The target was a coil-containing protein from an unclassified member of the Caudoviricetes.

Target sequence: MFKSVTAVALLWCGIYYDLHIESREEIKMSNFTTELKTVKARKEHDCDCYQRVMESGYALIDFDEKYHDELNKLAGNKGKIEVGEEHFEWSGCFDGEMFTAKANKVMHELVCEMEWFDE

Starting antibody Fv, with heavy (H:) and light (L:) chains each numbered sequentially and target residues left unprefixed: VH: EVQLQQSGPGLVKPSQTLSLTCAISGDSISTNSSASNWIRQSPSRGLEWLGRTYYYLVWLNDYAVSVKSRITINPDTSKNQFSLQLNSVTPEDTAVYYCARDIRVKHRGLAILTILVWGQGTMVTVSS VL: QAVVTQPASVSGSPGQSITISCTGTSSDIGRSNFVSWYQQHPGKAPKLIIYEVSKRPSGISYRFSGSKSGNTASLTISGLQAEDEANYYCSSDFRNVSFGGGTKVTVL

Folding the sequences together gives this model.
């Protein structure tokens, strides 16, 4: 496990690792994610990374301009991964809860830059 | 090199509108890499960011909550200038007013506006 | 608006180092590394001396350095000189700009 990886980065970046945090009085559930899969959308899906971006409190001008075209596309289609779009899908467990996430590839890159900090 | 030149009256009566203008040279007001800001400074309040205007698909504004009901910042693209209008002023609005332009500081998927270039400042006194 | 706290004044002798603190919350100073410092001499506009916590714009002396831990950013001026006597302001640049109250530096 890398020291600069956070639990939030694990959730959004699909980085697989096994957290071994043990207490003598407690049993802790392991957090993990699967590796990213690239899949083609058979129907519309919400982009989980776009939702994270919208919750960040940043306005569109505050993002690197290389993300602006895709951000505008997702704003126009209400944050959907479109039918036929190749996108990322991953699953995991975080704080005892299983999840599945789907993301537009560009939004995944943006969220990972924001959350992943390998200095 | 970007330079800013302020103009406008230094004395305004209570209840009137404070109006200032800032001319930009060396850059376009319409660039999406910078916003046009107004900041004021008084002994009692220090530096206080008032708001900005910027172009992104359309012209947009962000205003500080403390002045949002009274402030307007407008671009004038034909003159490469932007203005401040602050309505219903009181002596509490007495301050040195600065216009300012930013640069984008890129870090981790973000390009945050950081104020870099300041106008010369205009002392505005609100007094009868 | 968020309140960002600085000491009202700091003094030092020529050649010494001084440090100015800038304390906010996890919603501003602690939110991100977009923290700036400005130097202002009397009668002049503020001048950017540090951005992104610790980076110096071109032309700013290496005697100015910055750091951040948690909700507190710090500006350090080493090798203090008479010309460093000024007011210093920090800012949190997240979305809306929040300035600290300012610190007067006196060179003895």
């Amino acid at each position: 496990m890398f020291k600069s990886v956070t639990a939030v980065a694990l959730l959004w970046c699909g980085i697989y690792y096994d957290l071994h945090i043990e207490s003598r009085e407690e049993i802790k559930m392991s957090n993990f994610t699967t590796e990213l899969k690239t899949v083609k959308a058979r129907k519309e899906h919400d982009c989980d990374c776009y939702q994270r971006v919208m919750e960040s409190g940043y306005a569109l001008i505050d993002f690197d301009e290389k993300y602006h075209d895709e951000l505008n596309k997702l704003a126009g289609n209400k944050g959907k991964i479109e039918v036929g779009e190749e996108h990322f899908e991953w699953s995991g467990c975080f704080d005892g809860e299983m999840f599945t996430a789907k993301a537009n590839k560009v939004m995944h890159e943006l969220v990972c830059e924001m959350e992943w900090f390998d200095e | 090199e970007v330079q800013l030149q302020q103009s406008g009256p230094g004395l305004v009566k209570p209840s009137q509108t404070l109006s200032l203008t800032c001319a930009i040279s060396g850059d376009s007001i319409s660039t999406n890499s910078s916003a046009s800001n107004w900041i004021r400074q008084s002994p009692s309040r220090g530096l206080e960011w008032l708001g900005r205007t910027y172009y992104y698909l359309v012209w947009l504004n962000d205003y500080a909550v403390s002045v949002k009901s009274r402030i307007t910042i407008n671009p004038d693209t034909s003159k490469n200038q932007f203005s401040l209008q602050l309505n219903s002023v009181t002596p509490e609005d007495t301050a040195v007013y600065y216009c300012a332009r930013d640069i984008r500081v890129k870090h981790r998927g973000l390009a945050i506006l950081t104020i870099l270039v300041w106008g010369q400042g205009t002392m505005v006194t609100v007094s009868s | 608006q968020a309140v960002v706290t600085q000491p009202a004044s700091v003094s030092g002798s020529p050649g010494q180092s001084i440090t100015i603190s800038c304390t906010g919350t996890s919603s501003d100073i602690g939110r991100s590394n977009f923290v700036s410092w400005y130097q202002q001499h009397p009668g002049k506009a503020p001048k950017l001396i540090i951005y992104e916590v610790s980076k110096r714009p071109s032309g700013i002396s290496y005697r100015f350095s910055g750091s951040k831990s948690g909700n507190t950013a710090s500006l350090t001026i080493s090798g203090l000189q008479a010309e460093d006597e000024a007011n210093y302001y920090c800012s949190s640049d997240f979305r809306n700009v929040s300035f600290g109250g300012g610190t007067k530096v006196t060179v003895l």

All structures and mutational effects described here were inferred by computation rather than measured.

## Mutant 1

H:H107W with L:S32Y was a predicted improvement on the starting design. In CDR-L1, L:S32 had only grazed Y58, whereas the longer, aromatic tyrosine packed against it and formed a hydrogen bond. H:107, in CDR-H3, made no consistent target contact as either residue. Elsewhere, H:I112 lost its packing on Y58, and hydrogen bonds from H:Y56 to N72 and from L:R31 to the S56 backbone disappeared. The tyrosine offered the more visible explanation, but its effect was not isolated. Both mutations were carried into the working design.

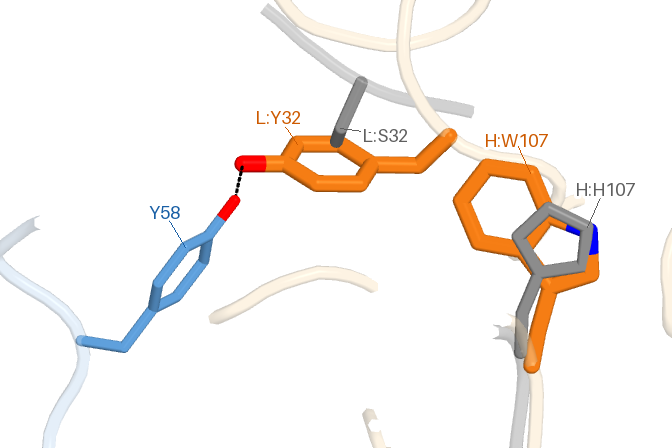
L:S32Y and H:H107W are shown with target Y58, with old side chains in gray, new ones in orange and target residues in blue. The close-ups each come from a single predicted structure, whose polar contacts are dashed; the discussion ignores those that don't recur across predictions.

## Mutant 2

H:S33D with H:Y56F appeared to hurt predicted binding. H:S33, in CDR-H1, had no stable contact, and aspartate placed a negative charge near E65, a plausible source of repulsion. In CDR-H2, phenylalanine preserved the packing of H:Y56 on L60, I61 and H68 but, lacking the hydroxyl, lost the hydrogen bond to H68. The pair was not retained.

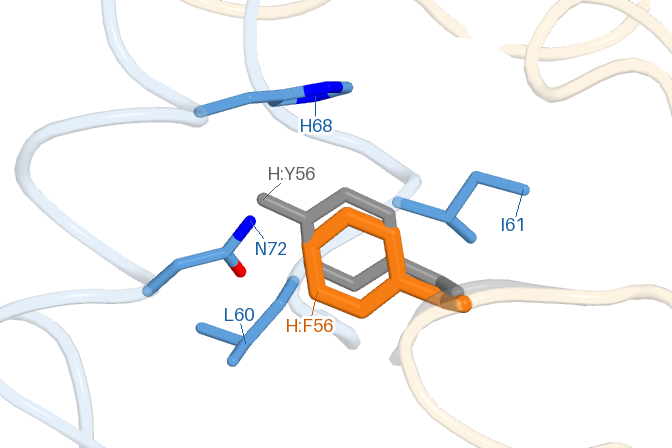
H:Y56F is shown with L60, I61, H68 and N72, with the old binder laid onto the new pose.

## Mutant 3

The variant carrying H:Y56F and the reversion H:W107H was predicted to be a far worse binder than the working design. H:F56 again kept its packing without the H68 hydrogen bond, and also reached N72. L:Y32 lost its hydrogen bond to Y58, while new contacts, including a salt bridge from H:R52 to D62, suggested a shifted fit. Neither residue at H:107 steadily touched the target, so the contacts did not explain so large a decline; an indirect effect on loop shape was possible.

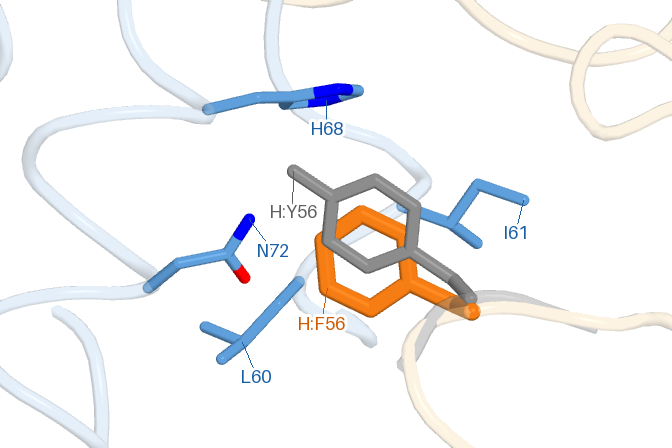
H:Y56F is shown among L60, I61, H68 and N72, with the old binder superposed on the new pose.

## Mutant 4

Modelling H:G109P with L:Y32R suggested much poorer binding, and no reliable complex emerged. The backbone of H:G109, in CDR-H3, had hydrogen-bonded to the D64 backbone and to E113. Proline lacks an amide hydrogen and restricts the backbone, so it may have disrupted this arrangement. Arginine also removed the L:Y32 ring that had packed on and bonded to Y58. Either change could have been responsible.

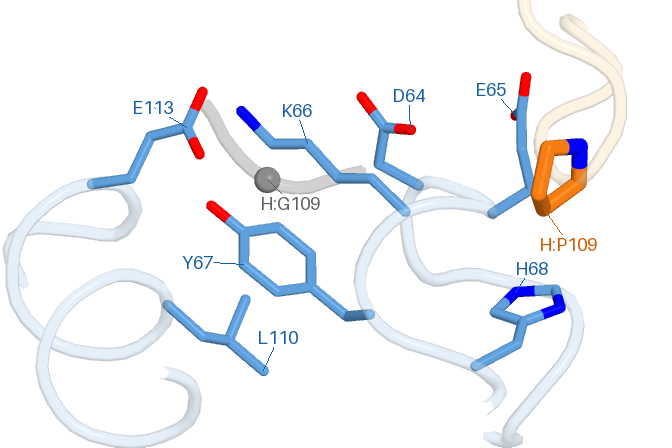
H:G109P is shown with target D64, E65, K66, Y67, H68, L110 and E113, with the variant laid onto the earlier design's pose.

## Mutant 5

Relative to the working design, H:R108W with H:L110I made the predicted interaction far weaker, leaving the binder without a dependable placement. Both positions lay in CDR-H3. Tryptophan could not reproduce the salt bridge from H:R108 to E115. H:L110 had packed among Y58, D62, F63 and M114, and isoleucine, though equally hydrophobic, branches closer to the backbone and may have fitted this site poorly.

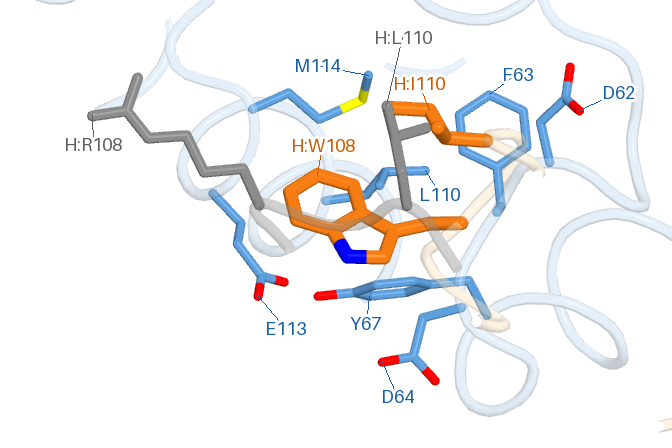
H:R108W and H:L110I are shown with target D62, F63, D64, Y67, L110, E113 and M114, with the variant placed on the earlier design's pose.

## Mutant 6

With H:R108E and L:Y32D, predicted binding fell sharply and the pose became uncertain. Glutamate reversed the charge that had paired with E115, while aspartate removed the aromatic partner of Y58. Both added negative charge against an already acidic surface, making repulsion a reasonable interpretation.

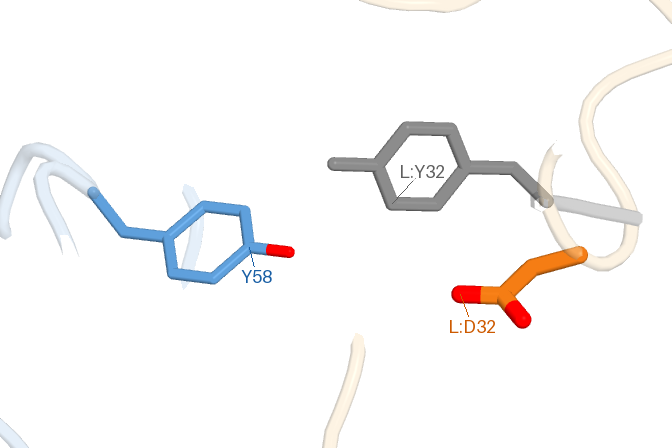
L:Y32D is shown beside Y58, with the variant superposed on the earlier design's pose.

## Mutant 7

H:Y54R with H:Y56N was a predicted regression from the working design. In CDR-H2, H:Y54 had packed on I61, and H:Y56 on L60, I61 and H68. Arginine only brushed I61, and asparagine made marginal contact with I61 and H68. H:R104 also lost its hydrogen bond to the I61 backbone, L:Y32 its bond to Y58, and H:I112 its packing on D62. New packing by L:R31 on Y58 and L:F94 on D62 apparently did not compensate. Polar replacements seemed ill suited to this largely hydrophobic patch.

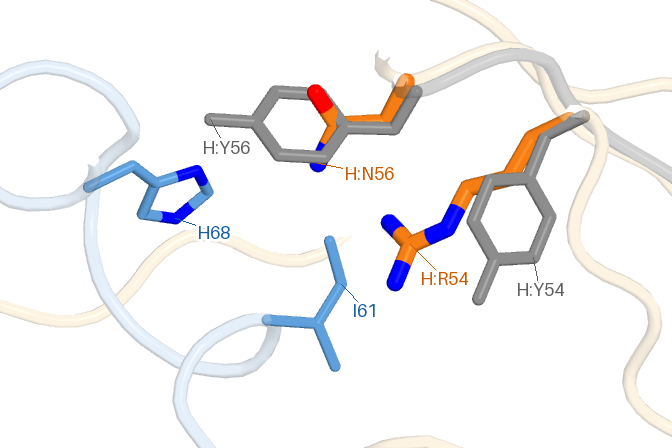
H:Y56N and H:Y54R are shown with I61 and H68, with the old binder laid onto the new pose.

## Mutant 8

H:Y56F with H:L110Y seemed to damage predicted binding severely, and no trustworthy pose was obtained. Phenylalanine at H:56 had kept its packing in earlier mutants, which directed suspicion toward H:110. A larger, rigid tyrosine may not have fitted where leucine had sat among Y58, D62, F63 and M114, although the pair did not establish this.

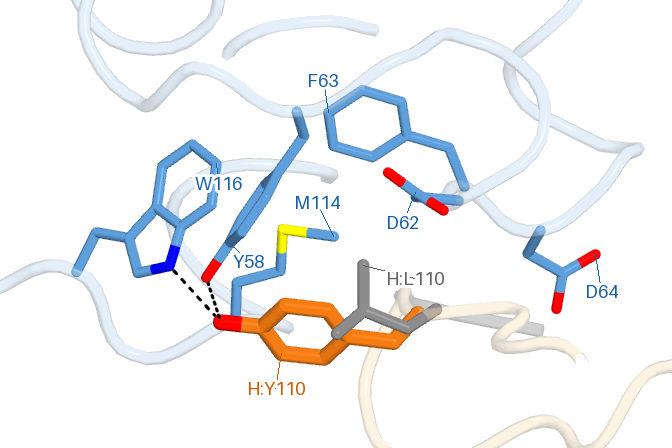
H:L110Y is shown with Y58, D62, F63, D64, M114 and W116.

## Mutant 9

The H:R108A and L:F94N variant was predicted to bind much less well than the working design, and its position on the target was unresolved. Alanine removed the charge that had engaged E115. In CDR-L3, asparagine replaced the ring that had packed on Y58 with a small polar group. Losing contacts on both chains at once may have left the antibody too weakly anchored.

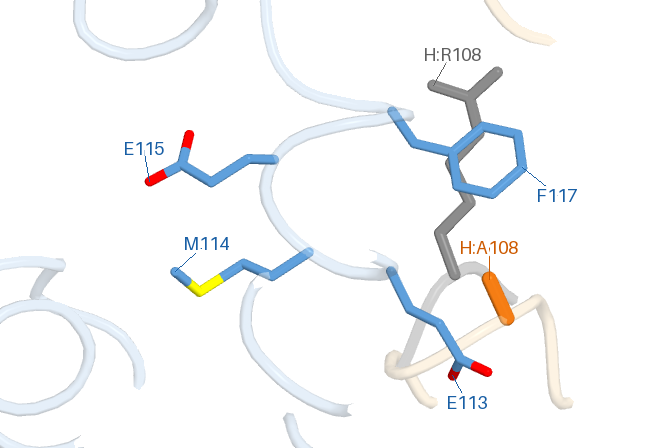
H:R108A is shown with E113, M114, E115 and F117.

## Mutant 10

Modelling H:Y56F with H:I112T suggested better binding to the target. H:F56 retained the packing on L60, I61 and H68 without the hydrogen bond. In CDR-H3, H:I112 had packed on D62, whereas threonine made no persistent contact and L:F94 gained packing on that aspartate. The smaller residue may have let the neighbouring loops settle, but the contacts did not clearly explain the gain. The H:56 hydroxyl was dispensable in this combination, suggesting that the partner mutations contributed to the declines of mutants 2, 3 and 8. Both mutations joined the working design.

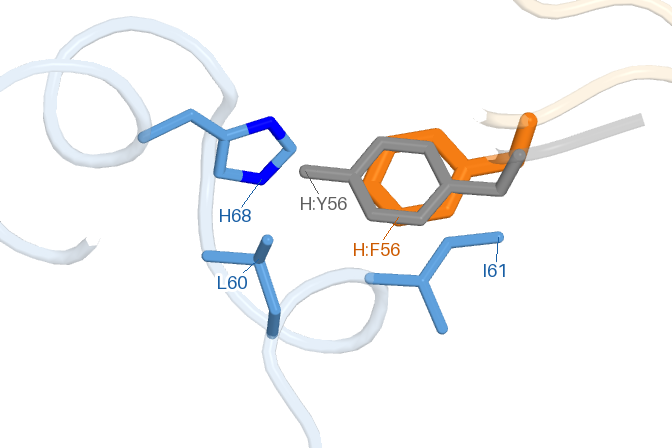
H:Y56F is shown with L60, I61 and H68.

## Mutant 11

Relative to the updated working design, H:R104K with H:R108M weakened the predicted interaction. In CDR-H3, H:R104 had combined a salt bridge to E65 with hydrogen bonds to the backbones of I61 and F63. Lysine kept only the salt bridge, consistent with its lack of arginine's broad guanidinium donor group. Methionine at H:108 packed on M114 and E115 but gave up the salt bridge to the latter. Keeping charge at one position and packing at the other appeared insufficient, and neither mutation was kept.

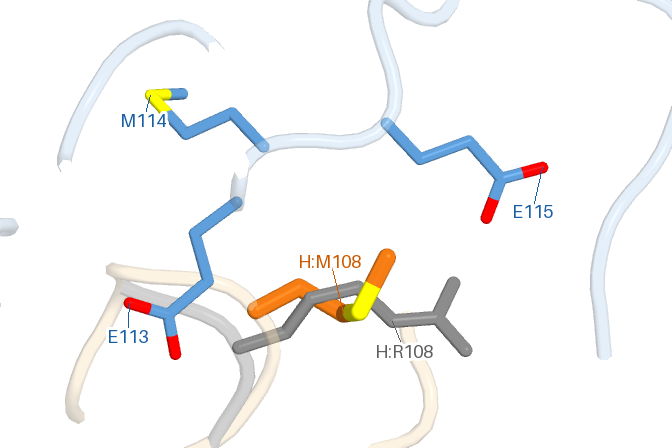
H:R108M is shown with E113, M114 and E115.

## Mutant 12

With H:K106A and L:F94H, predicted binding dropped steeply, and the model could not place the antibody with confidence. H:K106, in CDR-H3, had packed on D64 and formed salt bridges with D64 and E65, which alanine could not supply. Histidine kept a ring at L:94, but a smaller, more polar one that may have packed less well on Y58 and D62.

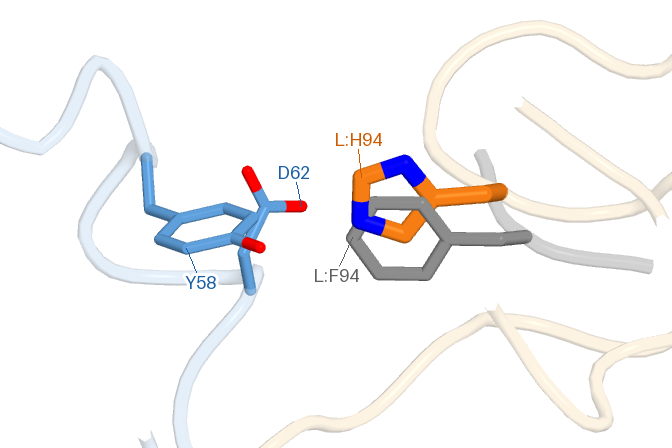
L:F94H is shown with Y58 and D62.

## Mutant 13

H:G109F with L:F94K was a large predicted regression and yielded no credible pose. Unlike proline, phenylalanine kept the amide hydrogen at H:109, but its bulk could have obstructed the close backbone approach to D64 and E113. Lysine might in principle have paired with D62, yet it removed the L:F94 ring that had packed on both Y58 and D62.

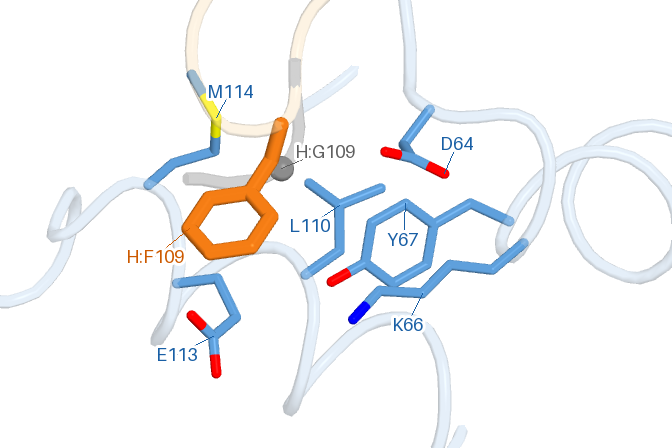
H:G109F is shown with target D64, K66, Y67, L110, E113 and M114.

## Mutant 14

H:L110I with L:Y32G appeared to impair predicted binding greatly, with no well-defined complex. Glycine removed the side chain that had hydrogen-bonded to Y58, while isoleucine again altered the shape presented to Y58, D62, F63 and M114. This echoed mutant 5, although both times isoleucine was accompanied by another potentially costly mutation.

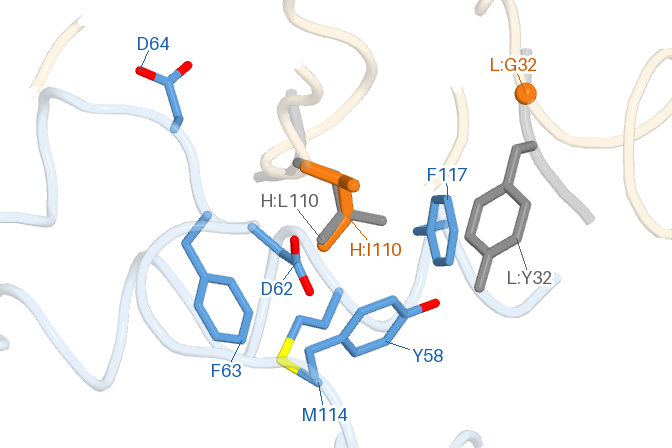
H:L110I and L:Y32G are shown with Y58, D62, F63, D64, M114 and F117.

## Mutant 15

The variant with H:F56V and L:R95N was predicted to be a far poorer binder than the working design. Valine still packed on L60 and I61 but no longer reached H68. In CDR-L3, L:R95 had formed a salt bridge with D62 and a hydrogen bond to the G57 backbone, whereas the shorter, neutral asparagine only skimmed D62. H:L110 also lost its packing on D62, while H:L113 gained contact with I61. Reduced reach and lost charge plausibly both contributed.

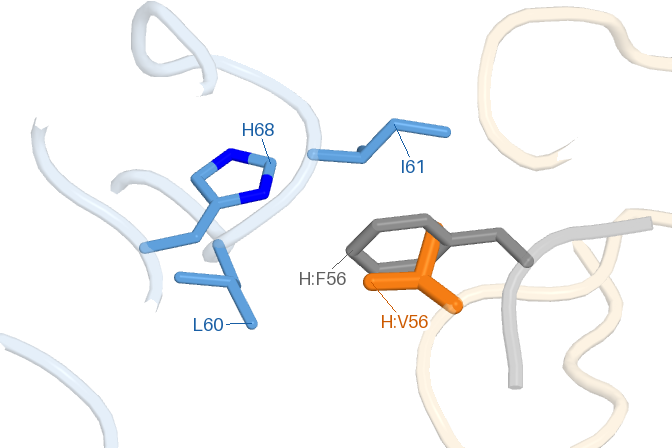
H:F56V is shown with L60, I61 and H68.

## The resulting design

Mutant 10 was the best design overall, carrying H:Y56F, H:H107W, H:I112T and L:S32Y. It was predicted to bind far better than the starting antibody, with moderate confidence in the modelled interface.

Final sequence: VH: EVQLQQSGPGLVKPSQTLSLTCAISGDSISTNSSASNWIRQSPSRGLEWLGRTYYFLVWLNDYAVSVKSRITINPDTSKNQFSLQLNSVTPEDTAVYYCARDIRVKWRGLATLTILVWGQGTMVTVSS VL: QAVVTQPASVSGSPGQSITISCTGTSSDIGRYNFVSWYQQHPGKAPKLIIYEVSKRPSGISYRFSGSKSGNTASLTISGLQAEDEANYYCSSDFRNVSFGGGTKVTVL

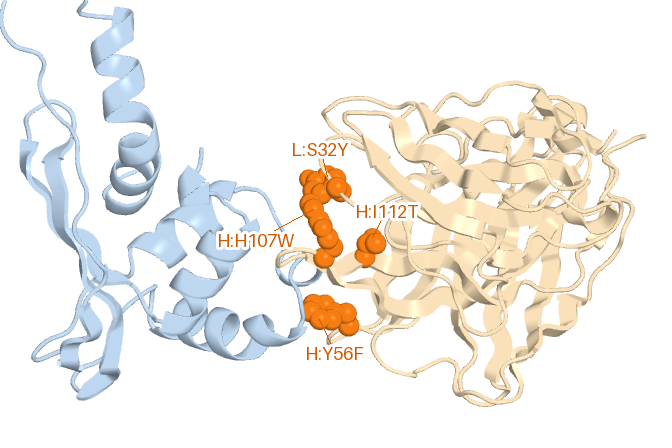
The whole final complex is shown with the target in pale blue, the binder in pale orange and side chains that differ from the start as orange spheres.

## What the target required

Because mutations came in pairs, preferences at single positions remained inferences. The predictions favored positive side chains against the acidic surface: H:R104 at E65, H:K106 at D64 and E65, H:R108 at E115 and L:R95 at D62. Arginine at H:104 and L:95 also bonded to the target backbone. At the centre, they favored glycine at H:109 and leucine at H:110, with the H:G109 and H:A111 backbones pairing with D64 and D62 and the leucine packing on Y58, D62, F63 and M114.

Around this core, the predictions favored aromatic residues, with H:Y54 and H:F56 covering the L60, I61 and H68 patch, and L:Y32 and L:F94 engaging Y58. H:W107 and H:T112 belonged to the improved combinations without having steady contacts of their own. The changes to avoid, by these predictions, were added negative charge near the acidic residues, loss of the salt bridges, proline or bulk at H:109, a differently shaped side chain at H:110, and smaller or more polar replacements for the contacting rings.